The target is PTS sugar transporter subunit IIB from Clostridia: MAKRYTILCACGSSIATSTMVAAKLNDLLQKNNIEATIKKTTYGELDKEVKQLNPDLILSSTNLKEDFGVPCLNALPYLTGVGRAQLDQQILDILKELDK

The starting antibody Fv, numbered sequentially along its heavy (H:) and light (L:) chains, was: VH: EVKLHQSGAELVNPGASVKISCKAPGYTFKWLGMEWVKQRPGHGLEWIGEIRPHRGKINYNEKFKDKATFTADTSSNTAYMQLSSLTSDDSAVYYCAKASFAYWGQGTTVTVSS VL: DIELTQSPSSMYASLGERVTITCKASQDIKNYLNWFQQKPGKSPKTLIYHSDSLNDGVPSRFSGSGSGQDYSLIISSLEFEDMGIYYCLQYYGDPSTFGGGTKLELK

Co-folded model of the target and the binder:
């Protein structure tokens, strides 16, 4: 059975950054035939969105201080291009574990 | 670019135990799997197992389940592998790797004396 | 356990030559296959992840391909610094397993 994931992409006050993160994430997911709902949000809305959506993974453009009980990765490599391959591998590692 | 840092080389007596440490970047430490790998000349690379610090979930290769014990300390972002009842067959280089082998430690040489 | 059969076990090649190393899995591993390079006395270095994705900082002369049970690492034009041992790894099944290695030496 194919599992559908819910992934949040969070950024500061503007959705432009989370849009770029979501686009890069979608490229990775499509290449790997992974189905997911990708939601974009801001840090101000993040606590509310986590409670409403119960996501499997949060990608944030910065290190979050709050522990939401959900895996959180820093997605800055998708914005800068530095360390992108390692971020891909981190995402795939988490999703593979969730599929167990 | 990101590196895992392992503890230094060990020279130990047969029958003893050794504990190898592996320090990782802190922000993601608990979410990502930590793998352990054994390398001996003539025997290639062998997967020992994995720990996921968040829930303490451990998956040992059956070959090593009576040899290796994994722990992790999220406060210091350090994973540990203890090898027990050491024999000459345990003399090897041991690596940690993280996030499905995205990162590798520098290796820890264990030498079991005669 | 999923067996990886890596070929050849060793080879000599000239600078500028195209080199192909293969890795055959005993069952479908869904592209969960990495390629590593290891130099003497050093830890493995990831070249290719998930069958065909180039790791950061790896020269573009390296590429990976394959799906299902059959995977390849390709060096389009061999350079002096490419000498070493190459390993494949599958991490689809439990336990994860490595290929036997390919020692690549320059003529």
């Amino acid at each position: 059975m194919a599992k559908r994931y819910t992934i949040l992409c969070a950024c500061g006050s503007s959705i432009a950054t989370s849009t770029m993160v979501a686009a890069k994430l979608n490229d990775l997911l499509q290449k790997n035939n992974i189905e997911a709902t990708i939601k974009k949000t801001t840090y101000g809305e993040l606590d509310k969105e986590v409670k409403q959506l119960n996501p499997d993974l949060i990608l944030s453009s910065t290190n979050l201080k709050e522990d939401f009980g959900v895996p959180c990765l820093n997605a800055l490599p998708y914005l800068t291009g530095v360390g992108r391959a390692q971020l891909d591998q981190q995402i795939l590692d988490i999703l593979k574990e969730l599929d167990k | 670019e990101v590196k895992l840092h392992q503890s230094g080389a060990e020279l130990v007596n047969p029958g003893a135990s050794v504990k190898i440490s592996c320090k990782a970047p802190g922000y993601t430490f608990k979410w990502l799997g930590m793998e352990w790998v054994k390398q001996r000349p003539g025997h290639g690379l062998e997967w020992i197992g994995e720990i996921r610090p968040h829930r303490g979930k451990i998956n040992y290769n059956e070959k090593f389940k009576d040899k290796a014990t994994f722990t992790a300390d999220t406060s210091s972002n350090t994973a540990y592998m203890q090898l027990s009842s050491l024999t000459s067959d345990d003399s090897a280089v041991y690596y940690c790797a993280k996030a499905s082998f995205a990162y590798w430690g520098q290796g820890t040489t264990v030498t079991v004396s005669s | 356990d999923i067996e990886l059969t890596q070929s050849p076990s060793s080879m000599y090649a000239s600078l500028g030559e195209r080199v192909t190393i293969t890795c055959k899995a005993s069952q479908d591993i869904k592209n969960y296959l990495n390629w590593f390079q290891q130099k003497p006395g050093k830890s493995p270095k990831t070249l290719i992840y998930h069958s065909d994705s180039l790791n950061d900082g790896v020269p573009s002369r390296f590429s990976g391909s394959g799906s299902g049970q059959d995977y390849s690492l390709i060096i389009s034009s061999l350079e002096f610094e490419d000498m070493g041992i190459y390993y494949c790894l599958q991490y689809y099944g439990d336990p994860s397993t490595f290929g036997g290695g390919t020692k690549l030496e320059l003529k």

Every structure and binding outcome here was predicted by a model, and none was measured.

## Trial 1: Light-chain edges

The first trial combined L:N55Q, L:Y92D and L:S96P. Among the target's residues, written without a prefix, L:Asn55 grazed Ala85 and Gln89, and L:Tyr92 grazed Lys96. L:Ser96 had no consistent partner.

Relative to the starting design, which remained the reference (the best design so far), these mutations were likely very detrimental to binding. The variant could not be placed reliably on the target. Such faint original contacts did not explain this, though proline may have distorted CDR-L3.

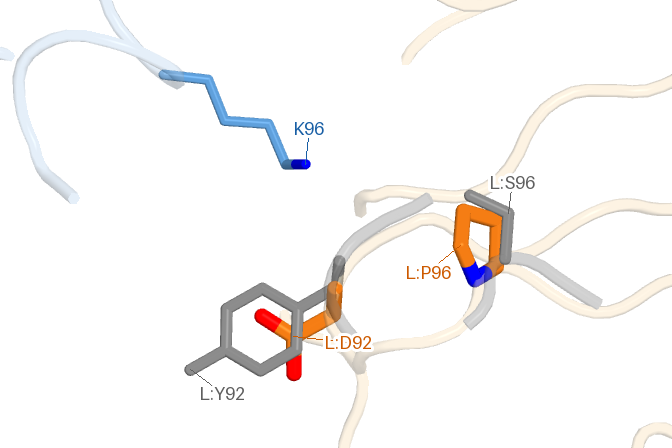
L:Y92D and L:S96P near Lys96, overlaid on the earlier pose, with old side chains gray, new ones orange and target residues blue. Throughout, dashed lines are the polar contacts of just the one model drawn; only those that persist from model to model count as bonds in the text.

## Trial 2: Heavy positions 27 and 57

H:Y27D was paired with H:K57R. H:Tyr27 lay against Asn63, Leu64 and Cys72 through Asn74, hydrogen bonding to the Leu64 backbone. H:Lys57 formed a salt bridge with Glu97.

In the model, this variant engaged the target more strongly than the reference did, and replaced it. H:Asp27 made no lasting contact, while H:Arg57 kept the bridge despite nearby Lys100. The tyrosine's broad contact was apparently dispensable, but neither mutation could be credited alone.

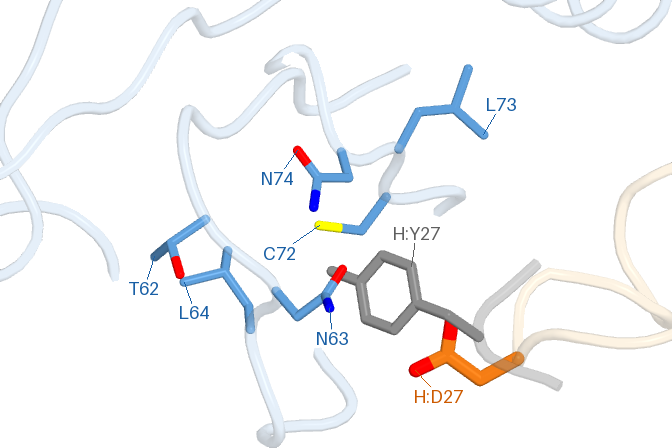
H:Y27D beside Asn63, Leu64, Cys72, Leu73 and Asn74.

## Trial 3: Isoleucine in CDR-H1

H:D27I exchanged that unengaged aspartate for a hydrophobic residue.

Carrying H:D27I, the antibody was probably a stronger binder, and it became the reference. The isoleucine found no steady partner either. Elsewhere, H:Arg52 gained a hydrogen bond to the Asp93 backbone, H:Glu35 approached Asp93, and H:Arg55 lost a salt bridge to Glu97. These mixed changes left the gain unexplained, although an effect on loop shape was plausible.

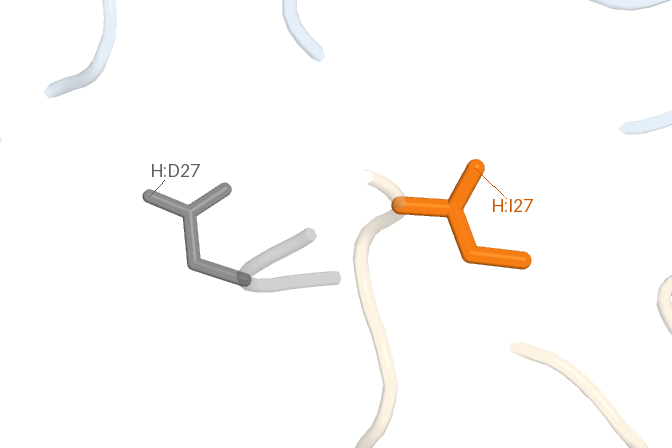
H:D27I, with the old binder overlaid on the new pose and no target residue near enough to draw.

## Trial 4: CDR-L2 and CDR-L3

L:S53Y, L:D56E and L:P95T came together. L:Ser53 hydrogen bonded to Lys31, L:Asp56 bonded to the backbone of Arg84 and Ala85, and L:Pro95 had no regular contact.

Predicted binding improved, making this the reference. L:Tyr53 rested against the helix bearing Leu28 and Lys31 and hydrogen bonded to Asn32. L:Glu56 bonded to the backbone of Gly83 and Arg84, while L:Thr95 remained unengaged. Tyrosine may have helped by covering more surface than serine while still offering a hydroxyl.

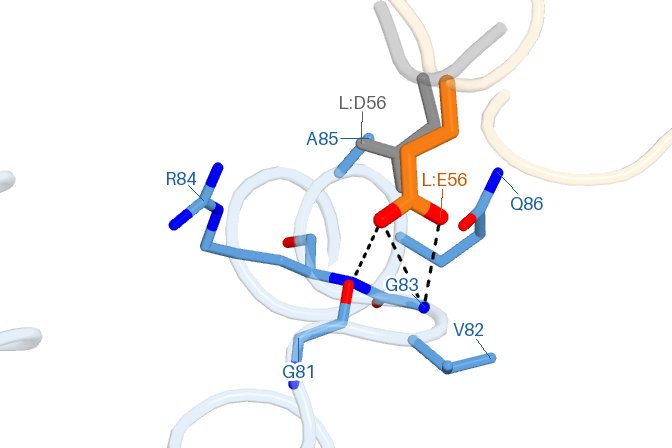
L:D56E beside the target segment from Gly81 to Gln86.

## Trial 5: Light position 34

L:N34Y enlarged a CDR-L1 residue that only brushed Gln89.

The mutation was likely neutral for binding and was not kept. The tyrosine both leaned on Gln89 and hydrogen bonded to it, but H:Leu32 and H:Ser100 lost their packing against Asp93. Gains in one place may have been offset in another.

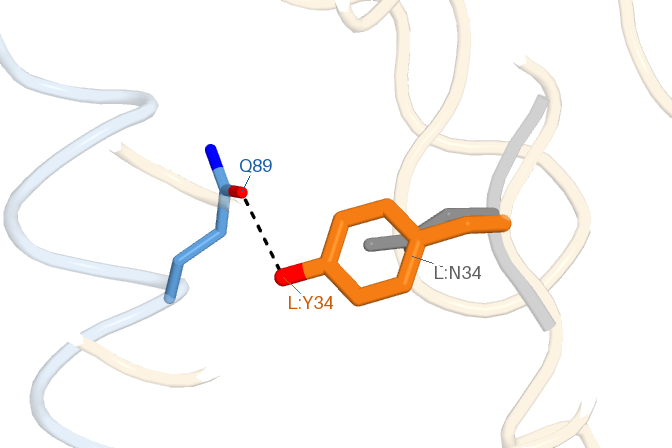
L:N34Y next to Gln89.

## Trial 6: A framework tyrosine

L:Y49D replaced a framework ring that lay across Ala85, Asp88 and Gln89 and hydrogen bonded to Asp88.

The variant was predicted to engage the target far less strongly than the reference, and was dropped. No dependable binding geometry emerged. Aspartate probably both removed the ring's packing and put a negative charge near Asp88.

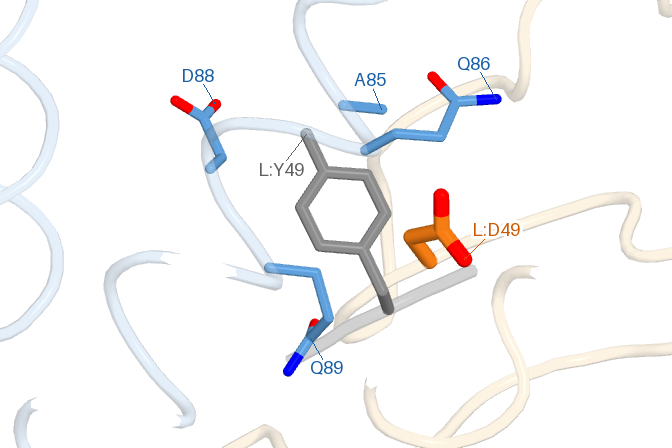
L:Y49D with Ala85, Gln86, Asp88 and Gln89.

## Trial 7: Moving a positive charge

This trial joined H:R57N, L:Y53K and L:G93S. H:Arg57 paired with Glu97, L:Tyr53 contacted Leu28, Lys31 and Asn32, and L:Gly93 skimmed Lys96 and Lys100.

With these mutations, the antibody was probably a much weaker binder, so the reference stood. H:Asn57 offered Glu97 only a hydrogen bond, and L:Lys53 and L:Ser93 hardly reached the target. L:Asp52 also lost its salt bridge to Lys31. A lysine near Lys31 may have been repelled, though its effect was not isolated.

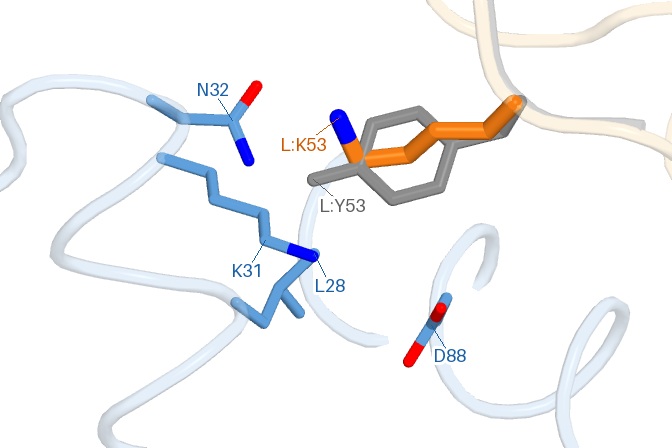
L:Y53K among Leu28, Lys31, Asn32 and Asp88.

## Trial 8: A shorter acid

L:E56D restored the original aspartate. The glutamate had bonded to the backbone of Gly83 and Arg84 and nestled against Gly83 and Ala85.

Computed binding held, and the reference kept its glutamate. L:Asp56 made similar backbone bonds and added a salt bridge to Arg84. Either acid seemed to suit this helix start, where backbone amides are typically exposed. This also suggested that the gain in trial 4 came from L:S53Y, L:P95T or both.

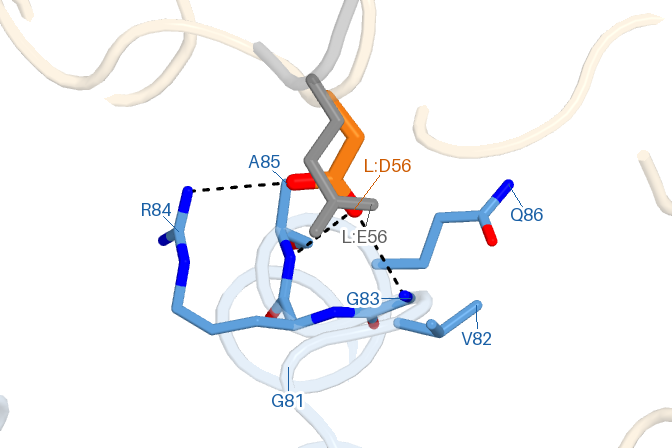
L:E56D alongside Gly83, Arg84, Ala85 and their neighbors.

## Trial 9: Heavy position 99

H:A99T put a branched side chain where a CDR-H3 alanine sat against Gln90.

Relative to the reference, it was likely detrimental to binding and was not adopted. Threonine touched Gln89, Gln90 and Asp93, but H:Ser100 no longer fitted closely against Asp93, and L:Asn55 lost its hydrogen bond to Gln86. The added bulk may have disturbed a snug fit.

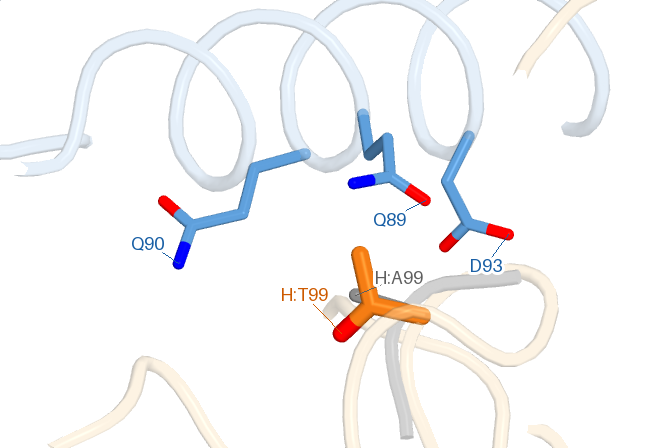
H:A99T facing Gln89, Gln90 and Asp93.

## Trial 10: Aromatic substitutions

H:Y103W, L:Y32F and L:G93Y were tested together. H:Tyr103 lay against Gln86 and Gln90, hydrogen bonding to the latter. L:Tyr32 rested on Lys96, and L:Gly93 sat at the fringe.

The variant was modelled to engage the target about as strongly as the reference, which stayed. H:Trp103 retained the packing without the hydrogen bond, L:Phe32 touched Lys96 and Met1, and L:Tyr93 remained peripheral. Neither original hydroxyl appeared essential.

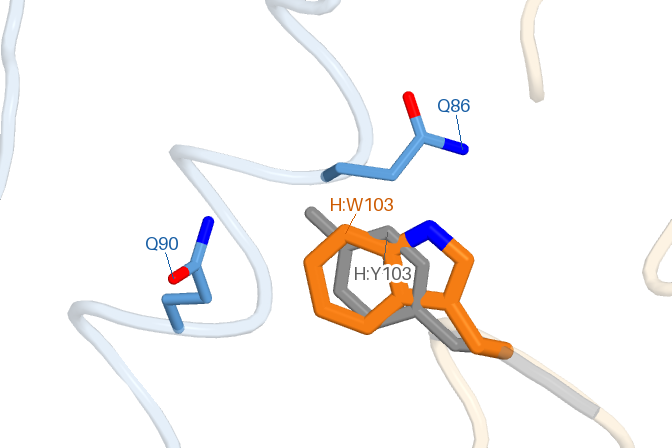
H:Y103W beside Gln86 and Gln90.

## Trial 11: Along the target's last helix

Next came H:L32G, H:Y103F and L:Y91R. H:Leu32 covered Gln90, Asp93 and Ile94, H:Tyr103 met Gln86 and Gln90, and the L:Tyr91 backbone bonded to Lys96.

Carrying this set, the antibody was probably a far weaker binder, and it was discarded. H:Gly32 traded the leucine's packing for a backbone bond to Glu97, whereas H:Phe103 preserved the ring contacts. L:Arg91 bridged to Asp93 but sat near positively charged Lys96, and the H:Lys30 and H:Arg57 salt bridges disappeared. Lost packing and repulsion were both plausible causes.

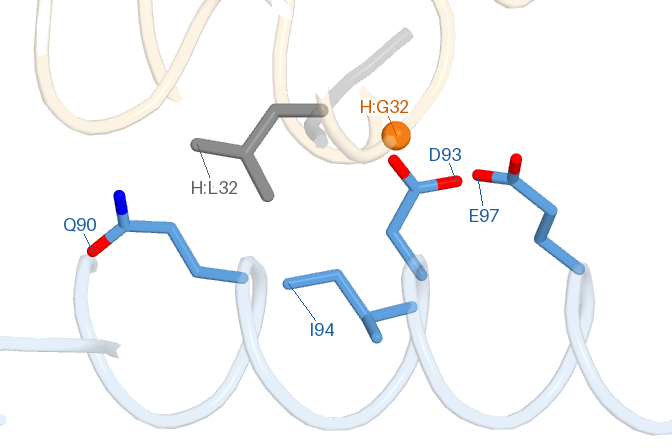
H:L32G with Gln90, Asp93, Ile94 and Glu97.

## Trial 12: Hydroxyl groups

H:S100G accompanied L:Y49F. H:Ser100 hydrogen bonded to Asp93 through both side chain and backbone, and L:Tyr49 bonded to Asp88.

Predicted binding worsened sharply, leaving the reference unchanged. The H:Gly100 backbone bonded to Gln89 instead, and L:Phe49 stayed against the helix but lost Asp88. The target's aspartates probably needed at least one of these donors, though glycine could also have loosened CDR-H3.

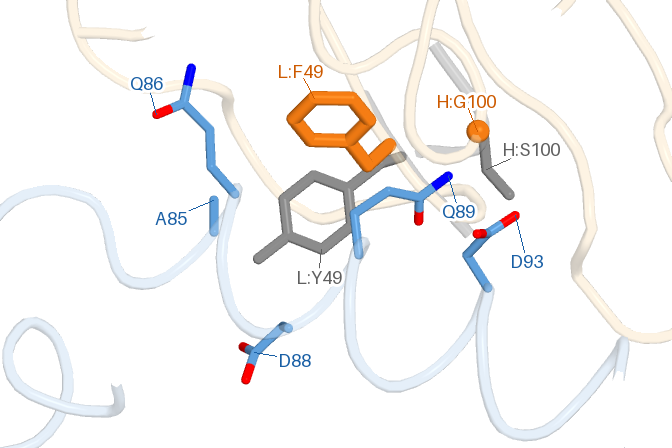
L:Y49F and H:S100G near Ala85, Gln86, Asp88, Gln89 and Asp93.

## Trial 13: Serine at heavy position 103

H:Y103S substituted a small polar residue for the ring that spanned Gln86 and Gln90.

This mutation was likely highly detrimental to binding and was left behind. Serine hydrogen bonded to Gln86 but lost the packing against both glutamines. Given that tryptophan was tolerated in trial 10, a broad side chain seemed to matter more here than a hydroxyl.

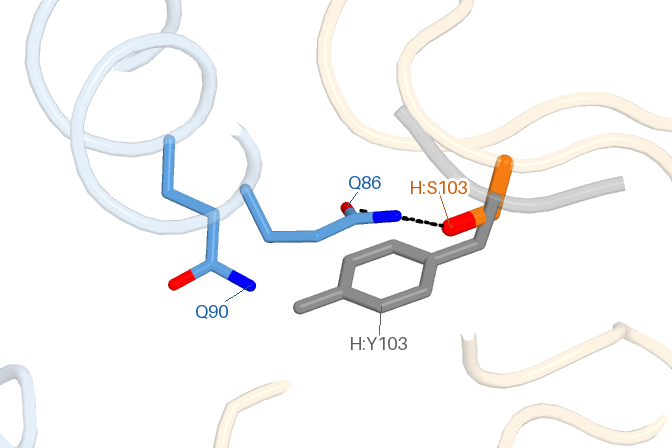
H:Y103S next to Gln86 and Gln90.

## Trial 14: Redistributing rings

H:A102F, L:Y53L and L:Y91E were combined. H:Ala102 abutted Gln89, L:Tyr53 contacted Leu28, Lys31 and Asn32, and L:Tyr91 made its backbone bond to Lys96.

The variant was expected to engage the target much less strongly than the reference, and was set aside. Its placement was too uncertain to assign contacts. Crowding by phenylalanine, or a glutamate near Asp93, might have contributed.

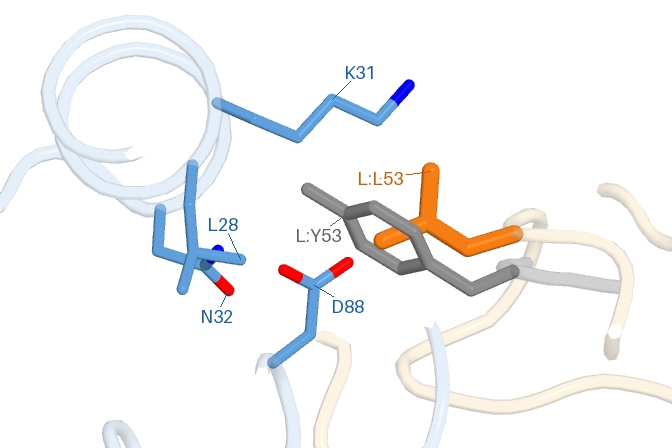
L:Y53L with Leu28, Lys31, Asn32 and Asp88.

## Trial 15: Moving a negative charge

This trial introduced H:A99N, L:Y32E and L:E56L. H:Ala99 touched Gln90, L:Tyr32 leaned on Lys96, and L:Glu56 bonded to the backbone of Gly83 and Arg84.

The resulting antibody was probably a far weaker binder and was not retained. H:Asn99 still met Gln90, and L:Glu32 gained a salt bridge to Lys96, but L:Leu56 merely rested against Val82. The H:Gly33 backbone also lost its bond to Asp93. Leucine's inability to accept side-chain hydrogen bonds and extra bulk at heavy position 99 were possible reasons.

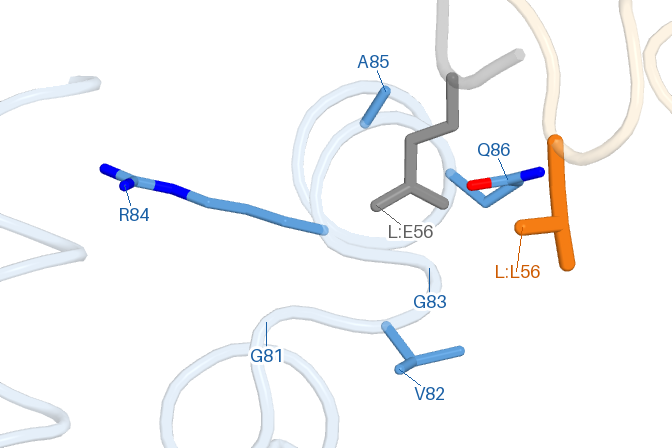
L:E56L beside the stretch from Gly81 to Gln86.

## Trial 16: Flexible side chains for rings

H:W31M and H:F101Q were combined with L:Y32E. H:Trp31 lay over the loop of Gly69, Val70 and Pro71, H:Phe101 grazed Gln89, and L:Tyr32 contacted Lys96.

Modelled binding worsened greatly, so the reference remained. H:Met31 kept Pro71 but shifted toward Ile94 and Leu98, H:Gln101 stayed marginal, and L:Glu32 again paired with Lys96. Contacts from H:Lys30 to Asp67, and from H:Leu32 and H:Gly33 to Asp93, were lost. This suggested that CDR-H1 had moved, though no single mutation could be blamed.

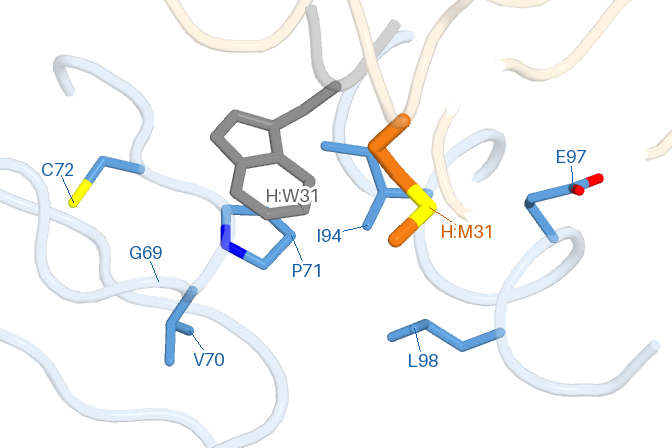
H:W31M with Gly69, Val70, Pro71, Ile94 and Leu98.

## Trial 17: Charged substitutions

H:G33D, L:N55R and L:D94E were made together. The H:Gly33 backbone bonded to Asp93, L:Asn55 hydrogen bonded to Gln86, and L:Asp94 formed a salt bridge with Lys100.

Relative to the reference, the set was likely very detrimental to binding and was rejected. The model gave no trustworthy arrangement of the complex. Repulsion between H:Asp33 and Asp93, or too little room for L:Arg55, could have been responsible.

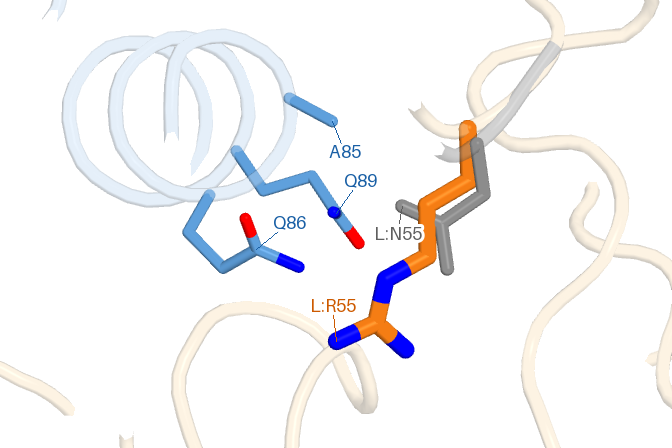
L:N55R overlaid on the earlier pose, near Ala85, Gln86 and Gln89.

## The resulting design

The best design overall came from trial 4 and was predicted to bind far better than the start, with a confidently modelled interface. It carried H:Y27I, H:K57R, L:S53Y, L:D56E and L:P95T.

Its sequence was: VH: EVKLHQSGAELVNPGASVKISCKAPGITFKWLGMEWVKQRPGHGLEWIGEIRPHRGRINYNEKFKDKATFTADTSSNTAYMQLSSLTSDDSAVYYCAKASFAYWGQGTTVTVSS VL: DIELTQSPSSMYASLGERVTITCKASQDIKNYLNWFQQKPGKSPKTLIYHSDYLNEGVPSRFSGSGSGQDYSLIISSLEFEDMGIYYCLQYYGDTSTFGGGTKLELK

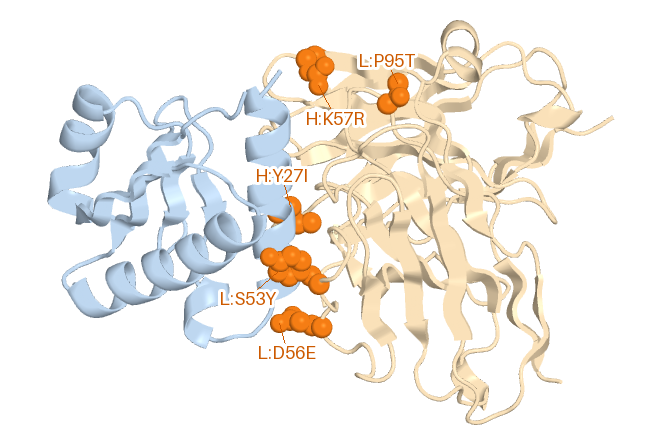
The final complex, with the target pale blue, the binder pale orange and side chains that differ from the start as orange spheres.

The predictions favored a binder fitted closely along the target helix from Arg84 to Glu97. Single mutations gave the clearest guidance: tyrosine over aspartate at L:49 near Asp88, a large ring at H:103 against Gln86 and Gln90, small alanine at H:99, and either acid at L:56 by the helix start. Isoleucine was preferred to aspartate at H:27, even without steady contact.

Combined mutations gave more tentative support to H:Trp31 over the Gly69 loop, H:Leu32 against Ile94, H:Gly33 and H:Ser100 as donors to Asp93, a basic H:57 facing Glu97, and L:Tyr53 on the Leu28 helix.

The predictions argued against shrinking the rings at L:49 and H:103, adding bulk at H:99, stripping donors from Asp88 and Asp93, and introducing like charges near those acids or Lys31. They generally favored preserving these contacts over trading them for a new salt bridge or hydrogen bond.